# Designing a minibinder for a nuclear transport factor 2 family protein

The target is a nuclear transport factor 2 family protein from Rhodospirillales, possibly a single domain of it.

Target sequence: MQNQAADVAGVQACIRAYLDGLYKGDTDLLFKTAFHPDARMNAADVGGERIHWTMAEFEKVILERGSPEAAGYPRKERIVSIDFAGPDTANVKVEVLVGLRDFTDLLACIRIDGGWKIIAKTYCLTREFATKEDVLAAVA

Starting minibinder: MKFLDGQDVVIAPDPDDPGIYFLILFYDDGSAKVYFMTAEELKKVFKKQSKNYNVEFEDPGEEDEDVIDFILKEKN

The predicted pose of the binder on its target:
Amino acid sequence: MQNQAADVAGVQACIRAYLDGLYKGDTDLLFKTAFHPDARMNAADVGGERIHWTMAEFEKVILERGSPEAAGYPRKERIVSIDFAGPDTANVKVEVLVGLRDFTDLLACIRIDGGWKIIAKTYCLTREFATKEDVLAAVA
Amino acid sequence: MKFLDGQDVVIAPDPDDPGIYFLILFYDDGSAKVYFMTAEELKKVFKKQSKNYNVEFEDPGEEDEDVIDFILKEKN
């Protein structure tokens, strides 16, 4: 079989750090392991708000918001696909539940210094629940 | 989804997620596309293909034999 350069495990490890970091509110996982420090986060409309954040701005939001885990929300996520442009360049599509809200993320990733980092997150809200009970029922 | 003529494909179980498989499509320019699928989703994908592709199974266990047998039957 031809080309074995697709580093699925490496990309999975980066995305796992991102997903774990989101659920736990773990800023070391998010900002030291998953994201490149120069990454940007963008959405056209989340609840009536354009999102255009640096990692420092995102970190402040994570620290102020509290974690989904601590608030007792369930966890639901999956990696939908990885599109490798080459051995060091990939786009990852992820579906993730954060609290009351389902998102779809498009995560641009680069492999530098032997590790994968997210350099851009472009995302959209795909579903919003009214209550925690509604979320618990949907995940069950 | 539709494979390119002569598509190189690898299928492997996801060691981190029982019941999920990588479906990896390799392209001549060195790019690759990875999909994460259940066995039932894989069966649906392979039902829709002509027989002009190359498939390899990596690291399967006994629990993967049903989907492997299905795909090999579709290719023949």

All structures and changes in binding described here are computed, not measured.

## D14F

What happens when the binder's loop residue Asp14 becomes phenylalanine? Predicted binding is much weaker, and the starting design remains the incumbent, the best so far. Asp14 hydrogen-bonds to Gln12 in a target helix. Phenylalanine cannot make that bond, and the candidate finds no reliable placement, suggesting that a bulky ring suits this spot poorly.

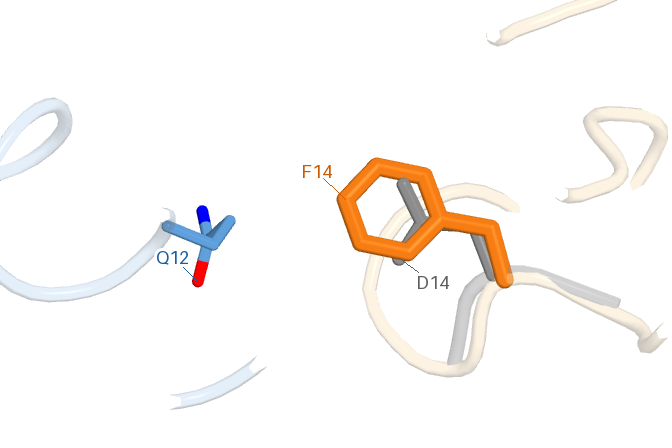
D14F beside target Gln12, with the old side chain gray, the new one orange and target residues blue. In every panel, a dashed line is a polar contact in that particular model; some don't hold up in repeat predictions, and the text doesn't count them.

## S31R

How does arginine fare in place of Ser31, on the binder's third strand? Predicted binding is essentially unchanged, so the incumbent stays. Both residues rest against target Ala85, which offers arginine no opposite charge. Binder Phe26 also picks up target Gln4, without evident benefit.

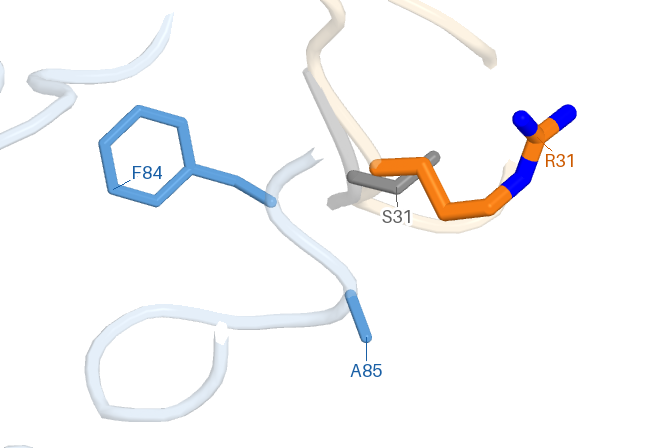
S31R with target Phe84 and Ala85.

## D14T/E56L

What follows from threonine at binder position 14 and leucine on the fourth strand? The pair is strongly disfavored by the calculation and is dropped. No convincing complex emerges. Glu56 had no lasting target contact, so suspicion falls on replacing Asp14, the partner of target Gln12, though the mutations are not separated.

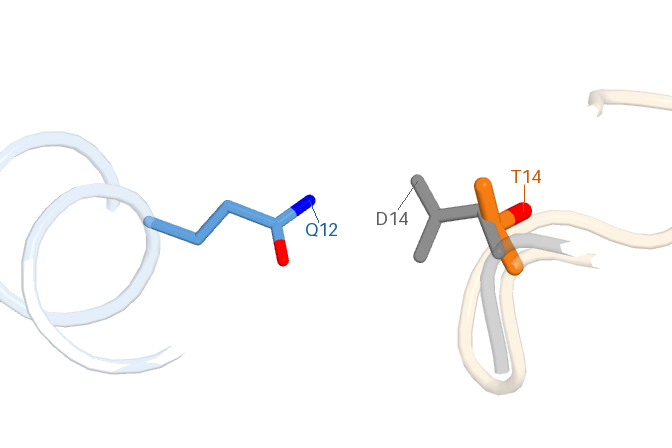
D14T with target Gln12.

## D8H/D14Y

How does the binder respond to histidine on its first strand and tyrosine at 14? The candidate is predicted to destabilize the complex severely and is discarded. Its placement is again uncertain. Binder Asp8 had no steady partner, whereas Asp14 bonded to target Gln12. Threonine and tyrosine can both hydrogen-bond, so aspartate's charge or shape may be what matters.

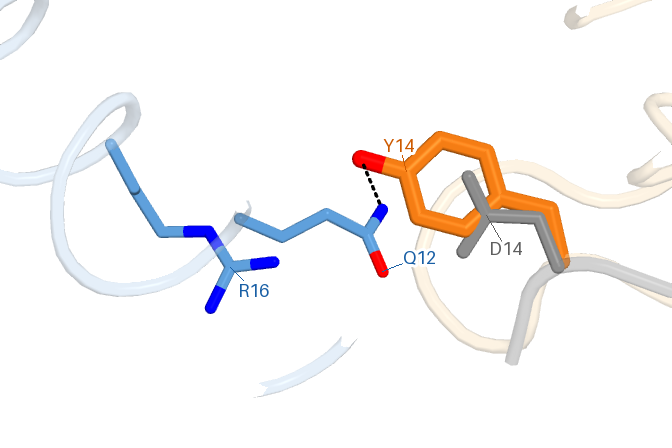
D14Y with target Gln12 and Arg16.

## F22Y/F36V

What if the binder's second-strand Phe22 becomes tyrosine and its third-strand Phe36 becomes valine? The modelled interface deteriorates sharply, leaving the incumbent in place. Tyr22 keeps the packing against target Val8 and Gln12 and adds a hydrogen bond to the latter. Val36 retains the backbone bond to target Val80 and contact with Ile79, but loses Gln12, Ser81 and Ile82. The missing ring at 36 is the likelier cause.

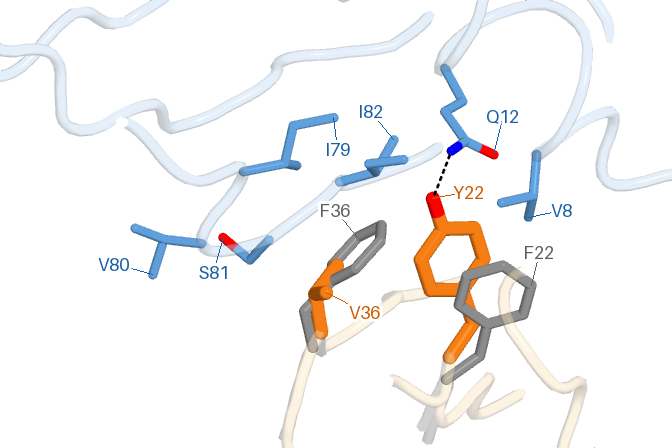
F22Y/F36V with target Val8, Gln12 and Ile79 through Ile82.

## F26A/V34A

What comes of trimming two binder strand residues, Phe26 and Val34, to alanine? The calculation registers little difference, and neither mutation is kept. Phe26 lay against target Gln2 and Asn3, while alanine only grazes Gln4. Ala34 loses packing with target Ile82 and Phe84 but keeps Val8 and the backbone bond to Ile82. New contacts may compensate: binder Phe22 reaches target Ala5 and Ala9, and binder Ile24 reaches Gln4.

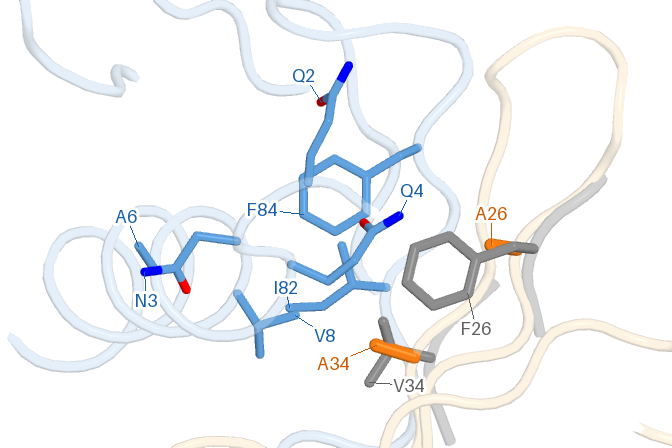
F26A/V34A with target Gln2, Asn3, Gln4, Ala6, Val8, Ile82 and Phe84.

## S31L/E56M

What do leucine at 31 and methionine at 56 do on these binder strands? Predicted binding holds level, as does the incumbent's position. Leu31 meets target Ala85 just as serine did, and residue 56 still lacks a steady partner. Binder Glu41 gains a salt bridge to target Arg78, Phe26 trades target Asn3 for Met1, and Val34 loses its packing on target Ile82.

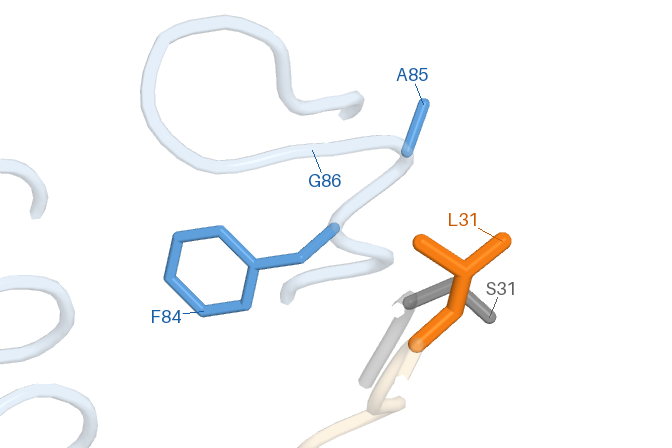
S31L with target Phe84, Ala85 and Gly86.

## G30M

What is the effect of methionine at Gly30, in the loop before the binder's third strand? The mutation is predicted to stabilize the complex, and this candidate becomes the incumbent. Glycine only brushed target Gly86. Met30 forms a backbone hydrogen bond with it and packs against Pro87, although binder Val34 loses its packing on target Ile82.

The new bond extends the strand pairing in which binder Ala32, Val34 and Phe36 bond to target Phe84, Ile82 and Val80. Replacing a flexible glycine may help the loop hold that geometry.

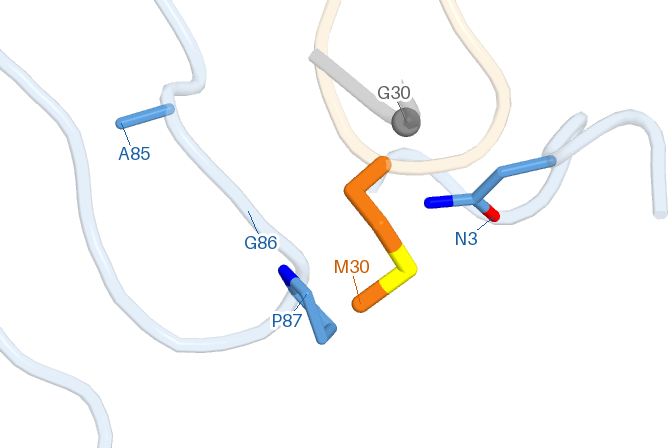
G30M with target Asn3, Ala85, Gly86 and Pro87.

## F22R/Y35F

With Met30 in place, how do arginine at 22 and phenylalanine at 35 perform on the binder's strands? Predicted affinity scarcely moves, and the pair is not adopted. Arg22 still touches target Val8 and hydrogen-bonds to Gln12 instead of packing against it. Phe35 settles on target Ser81, which tyrosine only skimmed. Binder Phe36 gains target Val8 but loses its backbone bond to Val80, so gains and losses may cancel.

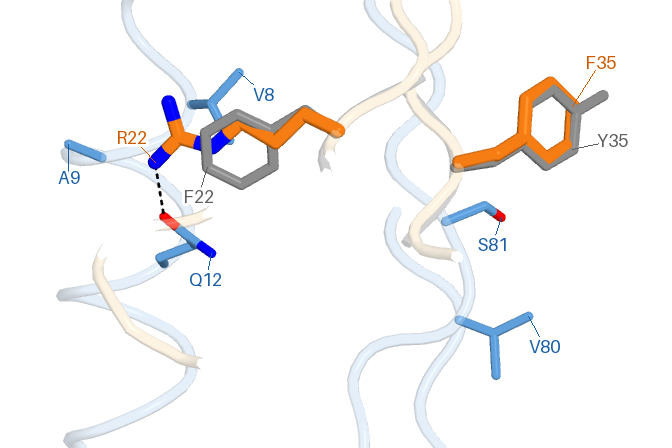
F22R/Y35F with target Val8, Ala9, Gln12, Val80 and Ser81.

## S31R beside Met30

How does arginine at binder position 31 behave next to methionine? The calculation is indifferent, so serine stays. Arg31 preserves the contact with target Ala85, while Met30 shifts its packing from target Pro87 to Gly86. Extra length at 31 appears to buy nothing.

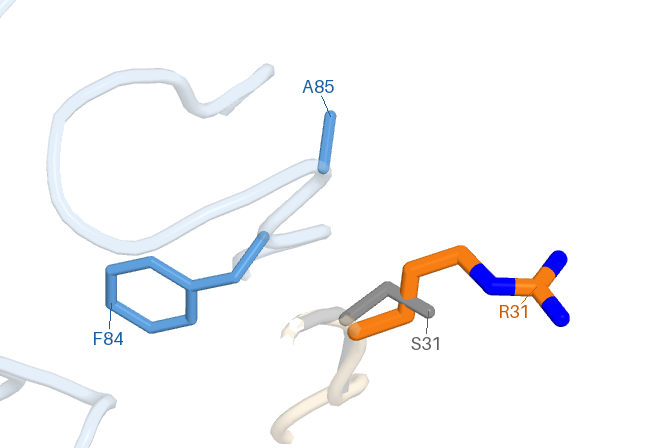
S31R with target Phe84 and Ala85.

## V34E

What happens with glutamate at 34, within the binder's pairing strand? It is expected to reduce affinity drastically and is rejected. Valine packed against target Val8 and Phe84 while bonding through its backbone to Ile82, and the glutamate variant has no dependable binding position. Since alanine was tolerated alongside F26A, the probable problem is burying a charge among hydrophobic side chains.

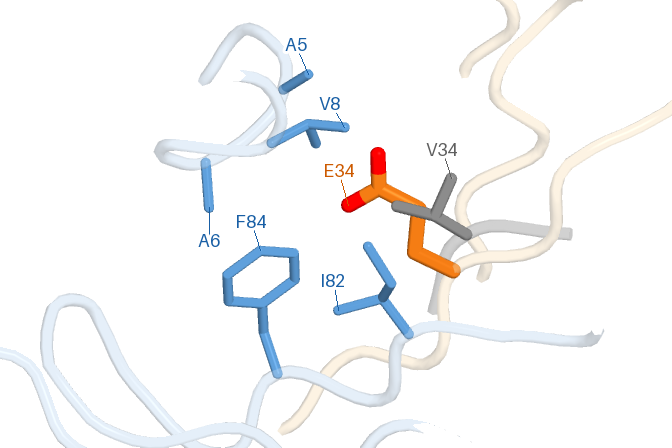
V34E with target Ala5, Ala6, Val8, Ile82 and Phe84.

## D29T/A32H

How do threonine at binder loop position 29 and histidine at strand position 32 fare? Predicted binding is weaker, and the incumbent stands. Thr29 retains little of aspartate's contact with target Gln2. His32 keeps the backbone bond to target Phe84 and adds packing there, and binder Ile24 reaches target Gln4, but binder Ser31 leaves target Ala85. The larger residue may crowd the paired strands, though either mutation could be responsible.

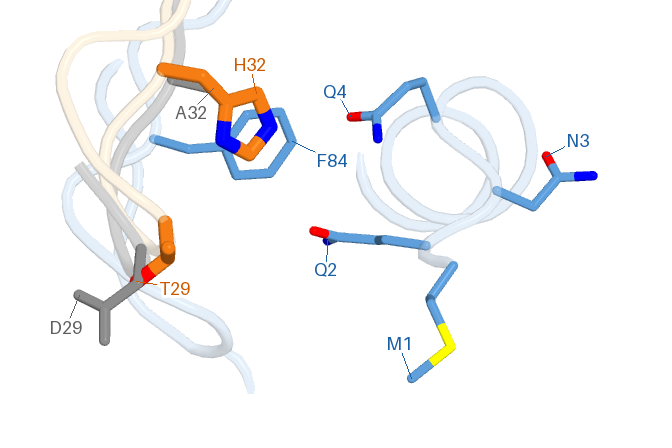
D29T/A32H with target Met1 through Gln4 and Phe84.

## D8A/F22G

What results from shrinking the binder's strand residues Asp8 and Phe22 to alanine and glycine? The modelled interface is about as good as before, and the incumbent is retained. Position 8 remains uninvolved, while Gly22 gives up target Val8 and Gln12. Binder Ile11 now meets Val8, and binder Tyr27 packs and hydrogen-bonds with target Asp83.

The bond from binder Asp14 to target Gln12 disappears, as does the salt bridge from binder Asp16 to target Arg16. Those links are apparently replaceable, so a lost bond alone may not explain the results at 14.

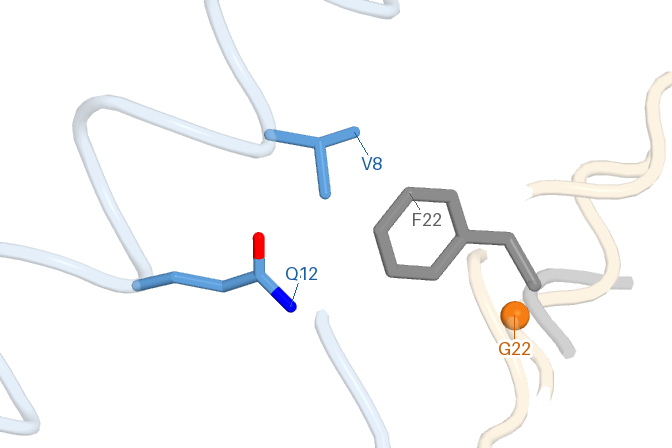
F22G with target Val8 and Gln12.

## F22L

What does leucine alone do at 22, on the binder's second strand? Predicted binding stays much the same, and the mutation is set aside. Where phenylalanine covered target Val8 and Gln12, leucine just grazes Val8, while binder Val34 regains packing on target Ile82. The ring at 22 seems dispensable.

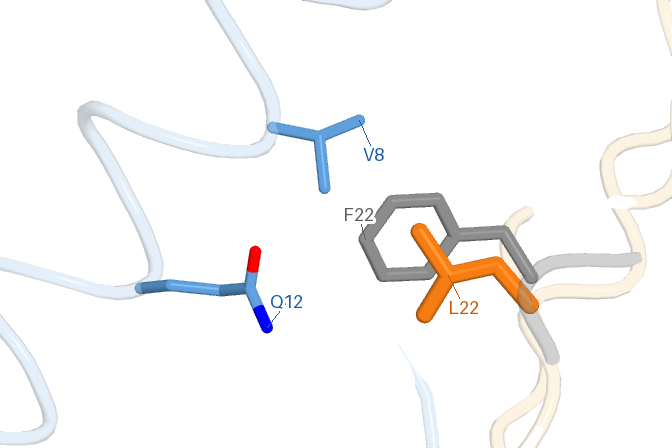
F22L with target Val8 and Gln12.

## D16Y/D28N

What if the binder's loop Asp16 becomes tyrosine and its second-strand Asp28 becomes asparagine? The combination is disfavored by the calculation and goes no further. Tyr16 exchanges the salt bridge to target Arg16 for packing against Gln12 and Arg16, while position 28 has no steady contact either way.

The binder shifts. Its Ala32 and Val34 gain packing on target Phe84 and Ile82, but Met30 leaves target Pro87 and Phe36 loses its backbone bond to target Val80. A ring replacing the charge at 16 plausibly disturbs the strand pairing.

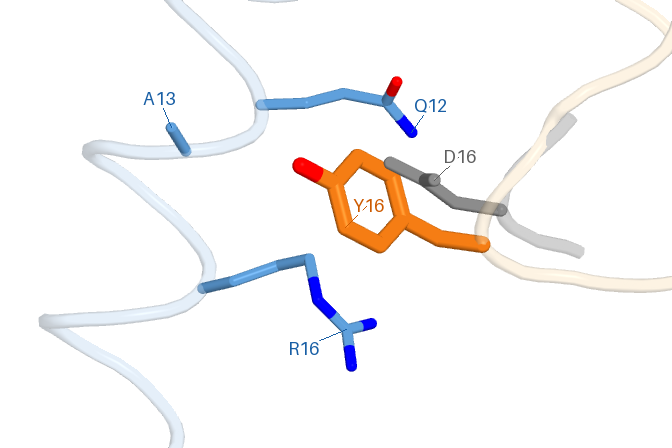
D16Y with target Gln12, Ala13 and Arg16.

## F22Q/I24F

How does the binder's second strand take glutamine at 22 and phenylalanine at 24? The modelled interface improves, making this candidate the incumbent. Gln22 only lightly touches target Val8 and Gln12. Phe24 packs against Val8, where isoleucine had no stable contact, and binder Phe36 also reaches Val8. A ring at 24 may cover this hydrophobic residue better, but the mutations are tested only together.

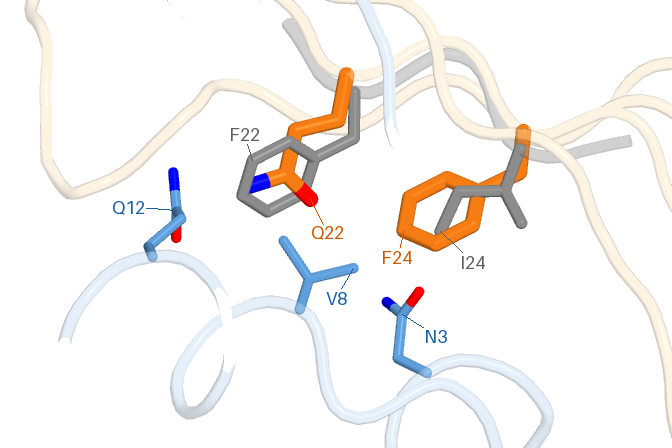
F22Q/I24F with target Asn3, Val8 and Gln12.

## V34S/F36I

What follows from serine at 34 and isoleucine at 36, both on the binder's pairing strand? The candidate is predicted to destabilize the complex greatly and is not kept. Val34 and Phe36 together covered target Val8, Ile79, Ile82 and Phe84, and without them no trustworthy complex forms. A polar hydroxyl at 34, the loss of the ring at 36, or both could leave this hydrophobic patch poorly matched.

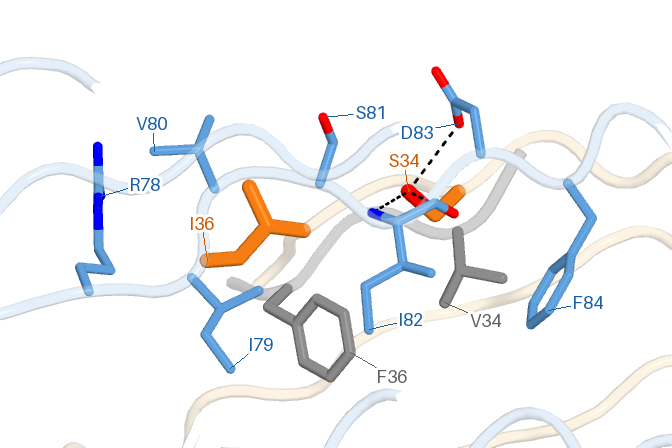
V34S/F36I with target Arg78 through Phe84.

## S31N/E41D

What comes of asparagine at binder strand position 31 and aspartate at 41, in the binder's first helix? The pair is expected to enhance affinity and yields a new incumbent. Serine packed against target Ala85, whereas Asn31 only brushes Phe84 and Ala85. Asp41 loses glutamate's faint contact with target Arg78, and binder Met30 moves its packing from target Pro87 to Gly86. These contacts do not explain the gain, and neither mutation can be credited alone.

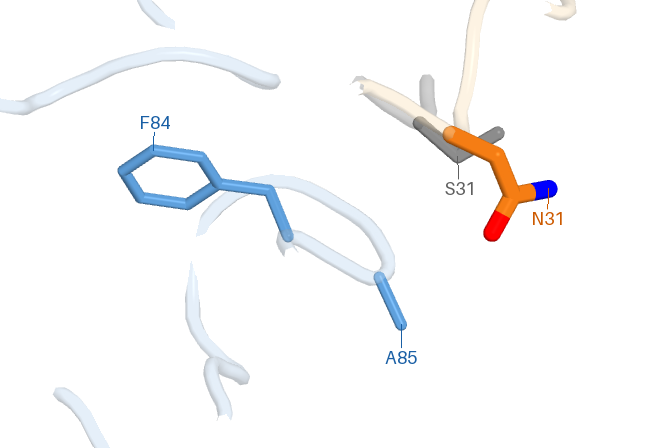
S31N with target Phe84 and Ala85.

## The resulting design

The best design carries F22Q/I24F/G30M/S31N/E41D. Its predicted binding is much stronger than that of the starting design, and its interface is modelled with confidence.

Final sequence: MKFLDGQDVVIAPDPDDPGIYQLFLFYDDMNAKVYFMTAEDLKKVFKKQSKNYNVEFEDPGEEDEDVIDFILKEKN

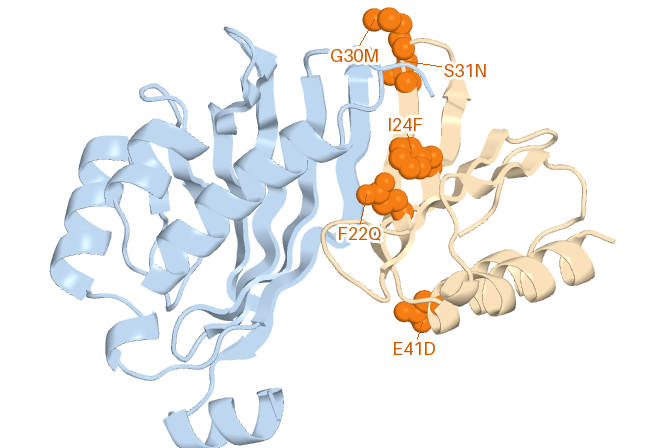
The whole final complex, with the target pale blue, the binder pale orange and side chains that differ from the start as orange spheres.

## What this target wants from a binder

The predictions favor a binder strand paired along target Val80 to Gly86, with backbone hydrogen bonds from binder positions 30, 32, 34 and 36. Methionine is preferred to glycine at 30. Between these positions, binder Lys33 and Tyr35 rest against target Asp83 and Ser81.

They also favor hydrophobic cover for target Val8, Ile79, Ile82 and Phe84, supplied by binder Phe24, Val34 and Phe36. Position 34 suits a small nonpolar side chain, and glutamate there is strongly disfavored. The ring at 36 looks worth keeping, although it was only replaced alongside other mutations. Binder positions 22 and 31 accept varied side chains.

Facing the target helix, the predictions favor aspartates at binder positions 14 and 16, opposite Gln12 and Arg16. Every candidate that replaces either has weaker predicted binding, so aromatic rings there are best avoided, as is threonine at 14.